The target is ferritin from Lawsonella.

Target sequence: MTKANSEFHKLLQEQIEHELASSNQYLAMFIHYDNLDMPQMAGVFKTHANEEYDHAMQMIQYLQDANIKPDVPAVPAVRNDFDGIVEPVREALKQEQFVTAKIDKLARVARDSYDFPGESFIKKFVDEQLEEEAYFNRLLTIVESKGATVFEVENWVAREIAGSATN

Starting binder: MSAEDVNRKYIRMVRALKAYIRDGDEAGLRAAMRSMDEALKDQMERTLERAAAGEGRYAEQVRKRLAAFREFRAQ

Here is the predicted structure of the unmutated complex.
């Protein structure tokens, strides 16, 4: 049985804000690429905005299941202005690295306090952060490459999405 | 032409098309058109055509931009 007001639960409440902030930041990046008529890149960030929102919902539900009523946090303003096609990907990678550090802390706190339900819950997010950092590192490599025109980037993303859908 | 130059001209053209549709800024659109070579114009027109063929509000807006692009390209 999970103890109320544990450090894990306190940090998970803080994590809800980070996930919602990430969702809003990805929404701003979606808007950026949509305004540049780059629908494949825009779709990447719209999908990730939805995924980060779902992460916040899962963390809310976890606290509810533990009989801890979560607060809906205030969410900081996000960056809305970007130049070109590379900057939002750089910022996305930085954002994922920040989230990874926070998720790793949650995992360490759960382990160190023998919070077995918390450790089990957070493990999927630890695994997902590895995948997210790998994804944005790969995307950054593509958009920074010497031949990466808008047309090449949009084609690459379209093929990547199609390949994932058929696998 | 470098990918950076292509991307700068692409972005300039997208913004010029939107400004023309919003505000009637013909001079900006003409300047953006003059900065593009025929190969880049071909790539951009094909991209607009693919997006214009879709459904929904995005495709409707792209059809307006495609029409403007074609009009000014022909001048």
């Amino acid at each position: 049985m999970t103890k109320a007001n544990s450090e894990f639960h306190k940090l998970l409440q803080e994590q809800i804000e980070h996930e919602l902030a990430s969702s809003n930041q990805y929404l701003a990046m979606f808007i950026h690429y949509d305004n540049l008529d780059m629908p494949q890149m825009a779709g990447v960030f719209k999908t990730h905005a939805n995924e980060e929102y779902d992460h916040a919902m899962q963390m809310i539900q976890y606290l509810q299941d533990a009989n801890i009523k979560p607060d809906v946090p205030a969410v900081p303003a996000v960056r809305n202005d970007f130049d070109g096609i590379v900057e939002p990907v750089r910022e996305a990678l930085k954002q994922e690295q920040f989230v990874t550090a926070k998720i790793d802390k949650l995992a360490r706190v759960a382990r160190d306090s023998y919070d077995f339900p918390g450790e089990s819950f957070i493990k999927k997010f630890v695994d997902e952060q590895l995948e997210e950092e790998a994804y944005f590192n790969r995307l950054l490599t593509i958009v920074e490459s010497k031949g990466a025109t808008v047309f090449e980037v949009e084609n690459w993303v379209a093929r990547e999405i199609a390949g994932s859908a058929t696998n | 032409m470098s990918a950076e130059d292509v991307n700068r001209k692409y972005i300039r053209m997208v913004r010029a098309l939107k400004a023309y549709i919003r505000d009637g800024d013909e001079a900006g659109l003409r300047a953006a058109m003059r900065s593009m070579d025929e190969a880049l114009k071909d790539q951009m027109e094909r991209t607009l055509e693919r997006a214009a063929a879709g459904e929904g509000r995005y495709a409707e807006q792209v059809r307006k931009r495609l029409a403007a692009f074609r009009e000014f390209r022909a001048q």

All structures and outcomes here are computed, so each verdict comes from a prediction rather than an experiment.

The first variant changes A to S at position 39, in the binder's third helix, where the alanine makes no steady contact with the target. Benchmarked against the starting design, our initial baseline, it ranks about equally for predicted binding. The serine makes no steady contact either, which probably explains why, and the baseline stays.

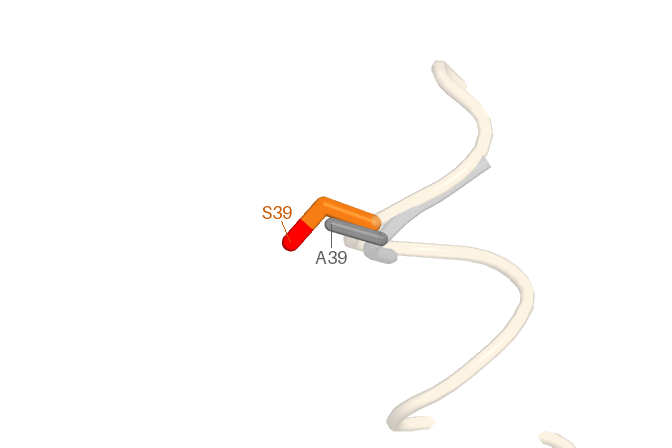
A to S at position 39, with the old side chain in gray and the new one in orange; target residues, otherwise blue, are too distant to be drawn. The close-ups each come from a single predicted structure, whose polar contacts are dashed; a bond that most other predictions lack is treated as absent in the text.

Next is Y to W at position 10, in the first helix. The tyrosine hydrogen bonds to the backbone of the target's L36 and D37 and rests against its V150 and F151. Of the two designs, the better predicted binder is the baseline, by far. The variant has no reliably modelled bound position. The larger ring plausibly cannot fit this spot while making the same hydrogen bonds.

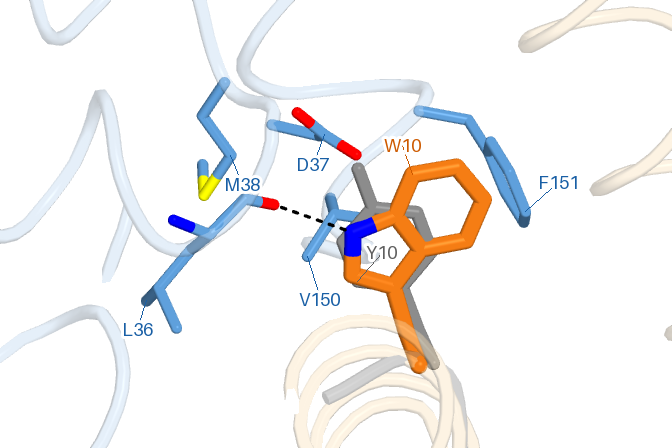
Y to W at position 10, with target residues L36, D37, M38, V150 and F151.

R to H at position 65, in the fourth helix, replaces an arginine that forms a salt bridge with the target's D37. Relative to the baseline, the result is predicted to be an equivalent binder, and it is not kept. Histidine hydrogen bonds to D37, while the binder's K18 loses its hydrogen bond to the backbone of target N35. The arginine's salt bridge appears dispensable.

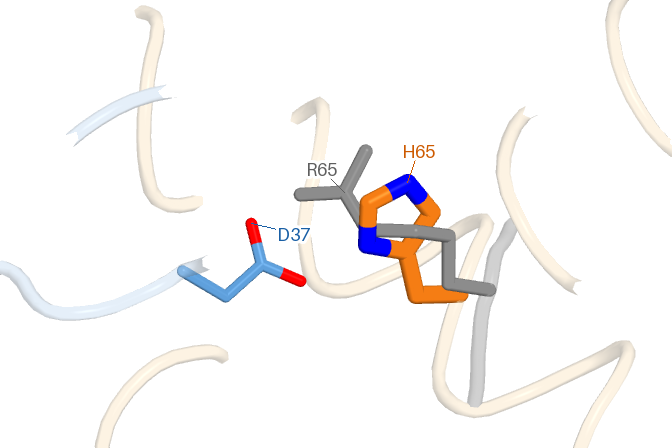
R to H at position 65, with target residue D37.

V to R at position 14 alters a first-helix valine that lies against the target's L36 and D37. The mutation seems to diminish predicted affinity sharply and is dropped. No convincing complex emerges, perhaps because a long, charged side chain suits this snug contact with a leucine poorly.

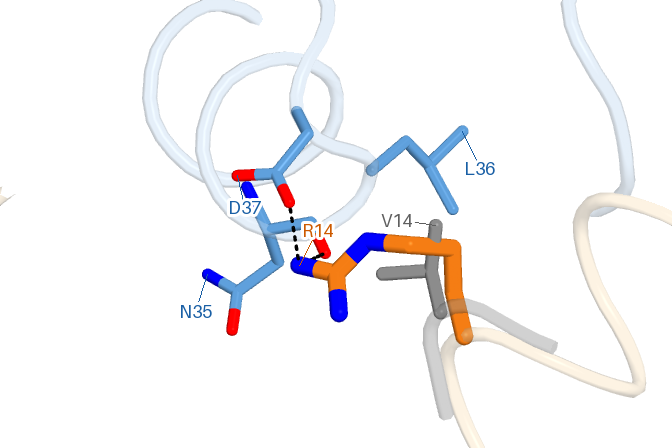
V to R at position 14, with target residues N35, L36 and D37.

M to L at position 44 swaps a third-helix residue that only grazes the target's F151. Against the baseline, the variant ranks about the same for predicted binding, so methionine stays. Leucine grazes F151 too, as might be expected of a similar hydrophobic residue. A hydrogen bond appears between binder Y58 and target D37, without evident benefit.

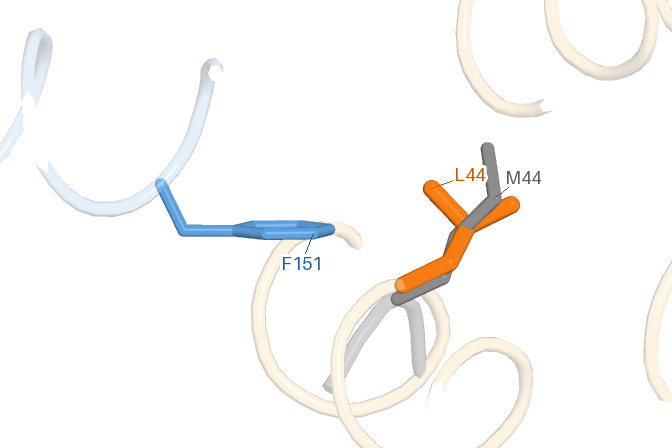
M to L at position 44, with target residue F151.

Y to A at position 10 removes the side chain that links the target's L36 and D37 backbone with its V150 and F151. Here the baseline is the better predicted binder and remains in place. The variant cannot be placed on the target with confidence. Alanine is presumably too short to supply either the hydrogen bonds or the packing.

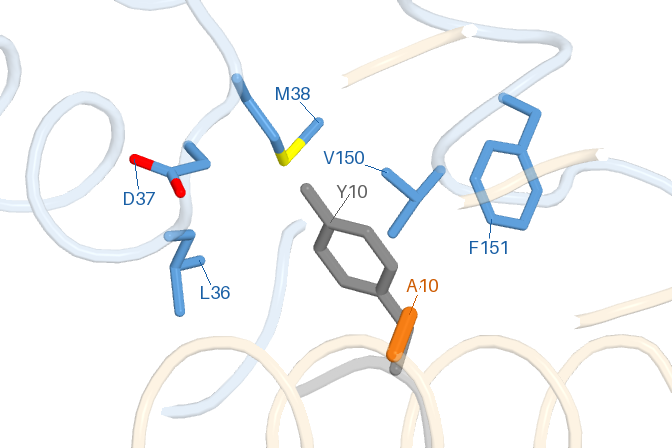
Y to A at position 10, with target residues L36, D37, M38, V150 and F151.

Y to Q at position 10 trades the same tyrosine, with its backbone hydrogen bonds and hydrophobic contacts, for a flexible amide. Relative to the baseline, this makes a far poorer predicted binder, and it is set aside. The bound arrangement is again uncertain. Glutamine can hydrogen bond, but that is probably not enough without a ring to position the polar group and cover the target's V150 and F151.

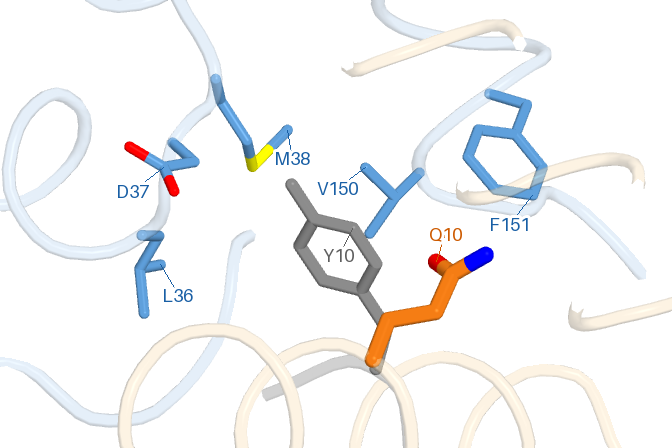
Y to Q at position 10, with target residues L36, D37, M38, V150 and F151.

Y to R at position 58, in the fourth helix, replaces a tyrosine that just brushes the target's D34, D37 and P39. The mutation seems to enhance predicted affinity, and this variant becomes the baseline. Arginine forms salt bridges with both aspartates. Its long, flexible side chain likely engages a patch that the rigid ring hardly used.

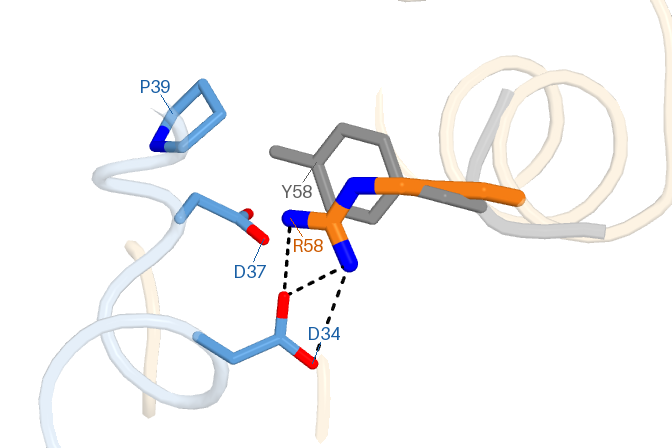
Y to R at position 58, with target residues D34, D37 and P39.

I to Y at position 11 changes a first-helix isoleucine that leans on the target's L36. Benchmarked against the new baseline, the variant ranks lower for predicted binding, so isoleucine stays. Tyrosine keeps the L36 contact and also reaches target G84 and I85, while binder K18 and R58 add contacts with target N35 and D34. However, binder N7 stops packing against target V150, as does binder V14 against target D37. The bulky ring may nudge the helix out of its close fit.

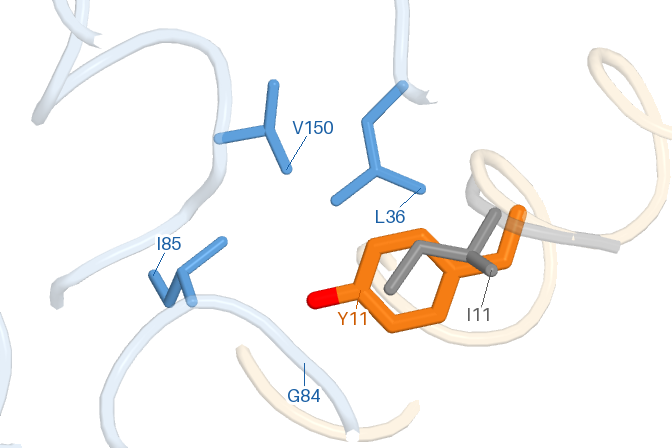
I to Y at position 11, with target residues L36, G84, I85 and V150.

Y to Q at position 10 returns, now in a binder carrying R58. The tyrosine it replaces still spans the target's L36, D37, V150 and F151. Of the two designs, the baseline is expected to bind much better, and it is retained. Once more there is no dependable bound structure, suggesting that R58 cannot make up for the missing tyrosine.

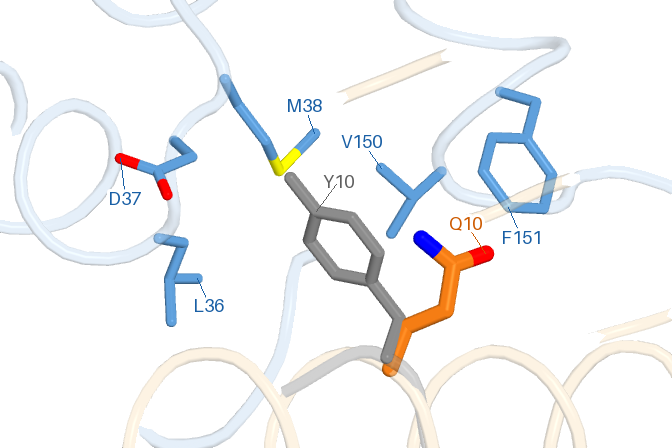
Y to Q at position 10, shown with the target's L36, D37, M38, V150 and F151.

V to L at position 6 lengthens a first-helix side chain that sits against the target's T149 and F151. The result is modelled as an equivalent binder, and the baseline keeps valine. Leucine touches the same residues, so the site seems to accept either hydrophobic side chain.

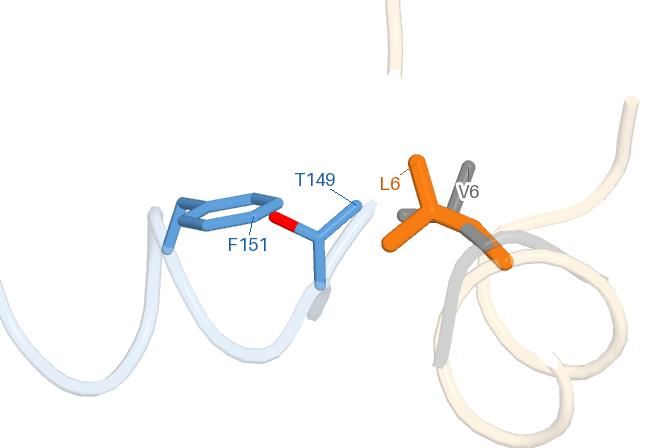
V to L at position 6, with target residues T149 and F151.

T to H at position 47, in the third helix, replaces a threonine that contacts only the target's F151. Predicted affinity rises greatly, and the mutation joins the baseline. Histidine keeps that contact, adds one with target E154 and hydrogen bonds to the backbone of target D37. Elsewhere, binder M44 settles against F151, and binder K18 and R50 gain hydrogen bonds to target N35 and N155, respectively. The polar ring probably helps by tying together the two stretches of target that form the site, much as the binder's Y10 does.

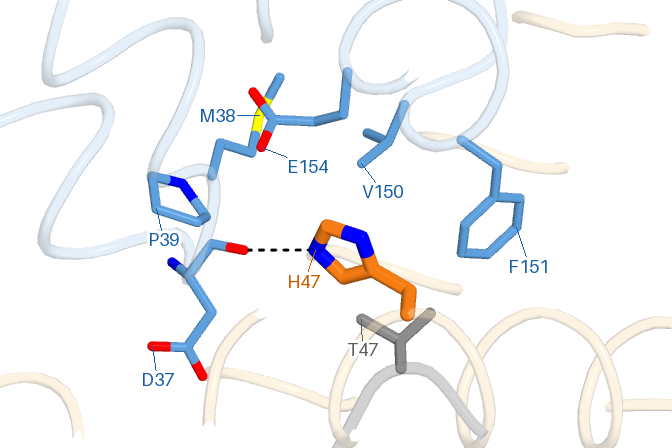
T to H at position 47, with target residues D37, M38, P39, V150, F151 and E154.

R to E at position 65 reverses the charge of the arginine that touches the target's D37 and forms a salt bridge with it. Against the baseline, the variant ranks higher for predicted binding and is carried forward. Glutamate puts a negative charge near D37, which ought to repel and does not explain the gain. Meanwhile, binder K18 exchanges its hydrogen bonds to target N35 for a salt bridge with D37. One possibility is that replacing the arginine with an acid lets this lysine become the aspartate's partner.

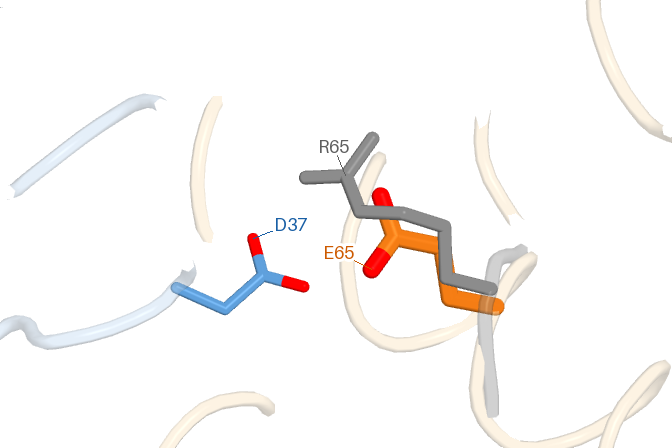
R to E at position 65, with target residue D37.

R to M at position 58 removes the charge from a side chain that, in this baseline, lies along the target's D34 and forms a salt bridge with it. Neither design is the clearly better predicted binder, so arginine stays. Methionine nestles against target D34, D37, M38 and P39. This broader packing may offset the lost salt bridge, implying that a positive charge is only one way to use the patch.

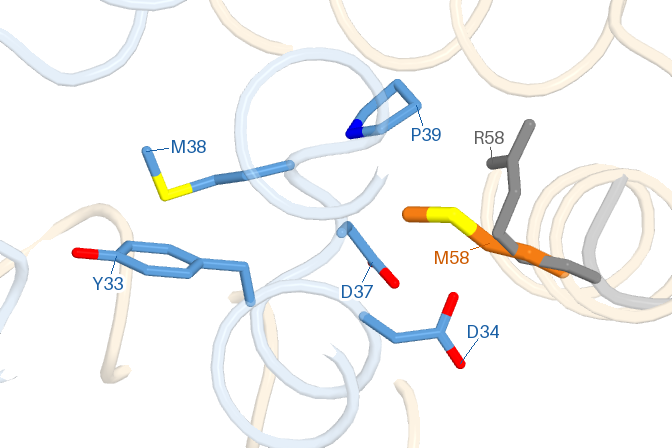
R to M at position 58, with target residues Y33, D34, D37, M38 and P39.

Q to A at position 43 shortens a third-helix residue that rests on the target's F151. Relative to the baseline, this gives a comparable binder in the prediction and is not adopted. Alanine still reaches F151, so the glutamine's amide probably contributes little.

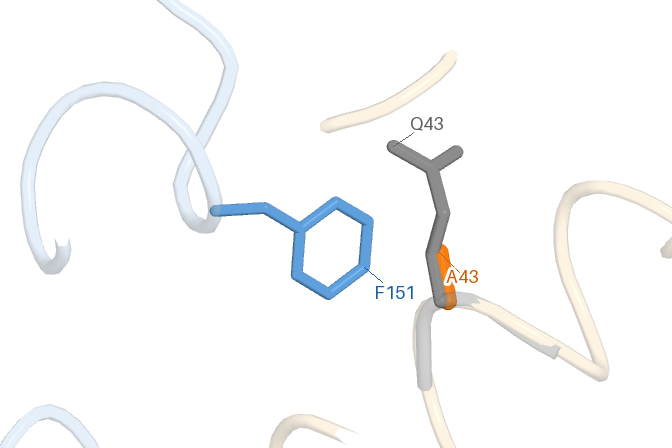
Q to A at position 43, with target residue F151.

A to S at position 3 adds a hydroxyl where the first helix meets the target's loop residues G147, A148 and T149. The mutation seems to leave predicted affinity intact, and the baseline is unchanged. Serine touches the same residues without adding a hydrogen bond to the target, apparently serving as just another small side chain.

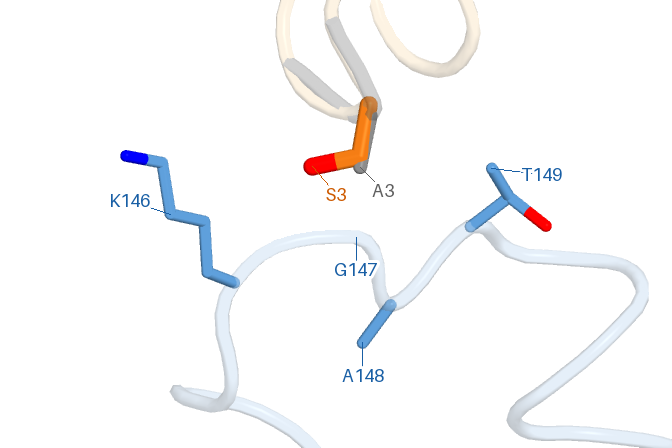
A to S at position 3, with target residues K146, G147, A148 and T149.

The best design overall combines Y to R at position 58, T to H at position 47 and R to E at position 65. It ranks far above the start for predicted binding, and its interface is modelled with confidence.

Final binder: MSAEDVNRKYIRMVRALKAYIRDGDEAGLRAAMRSMDEALKDQMERHLERAAAGEGRRAEQVRKELAAFREFRAQ

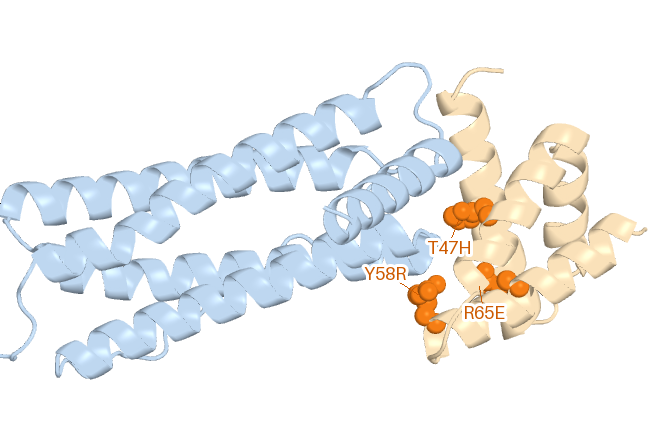
The whole final complex, with the target in pale blue, the binder in pale orange and the side chains that differ from the start as orange spheres.

For this target, the predictions favor a binder that grips both the backbone around the target's L36 and D37 and the hydrophobic surface of its V150 and F151. Rings that can also hydrogen bond do this job: tyrosine at binder position 10, where tryptophan, alanine and glutamine all fall short, and histidine at 47. Compact hydrophobic residues at 11 and 14 suit the target's L36, while binder positions 6, 40, 43 and 44 surround its F151. Modest swaps are tolerated at 3, 6, 43 and 44, and away from the interface at 39.

Near the target's acidic D34 and D37, the predictions favor a long, flexible side chain at binder position 58, either arginine or methionine. They also prefer glutamate to arginine at 65, at least with binder K18 available to pair with D37, so charges are best judged together with their neighbors. The changes to avoid are replacing the tyrosine at 10, putting a bulky ring at 11 and introducing a long, charged side chain at 14.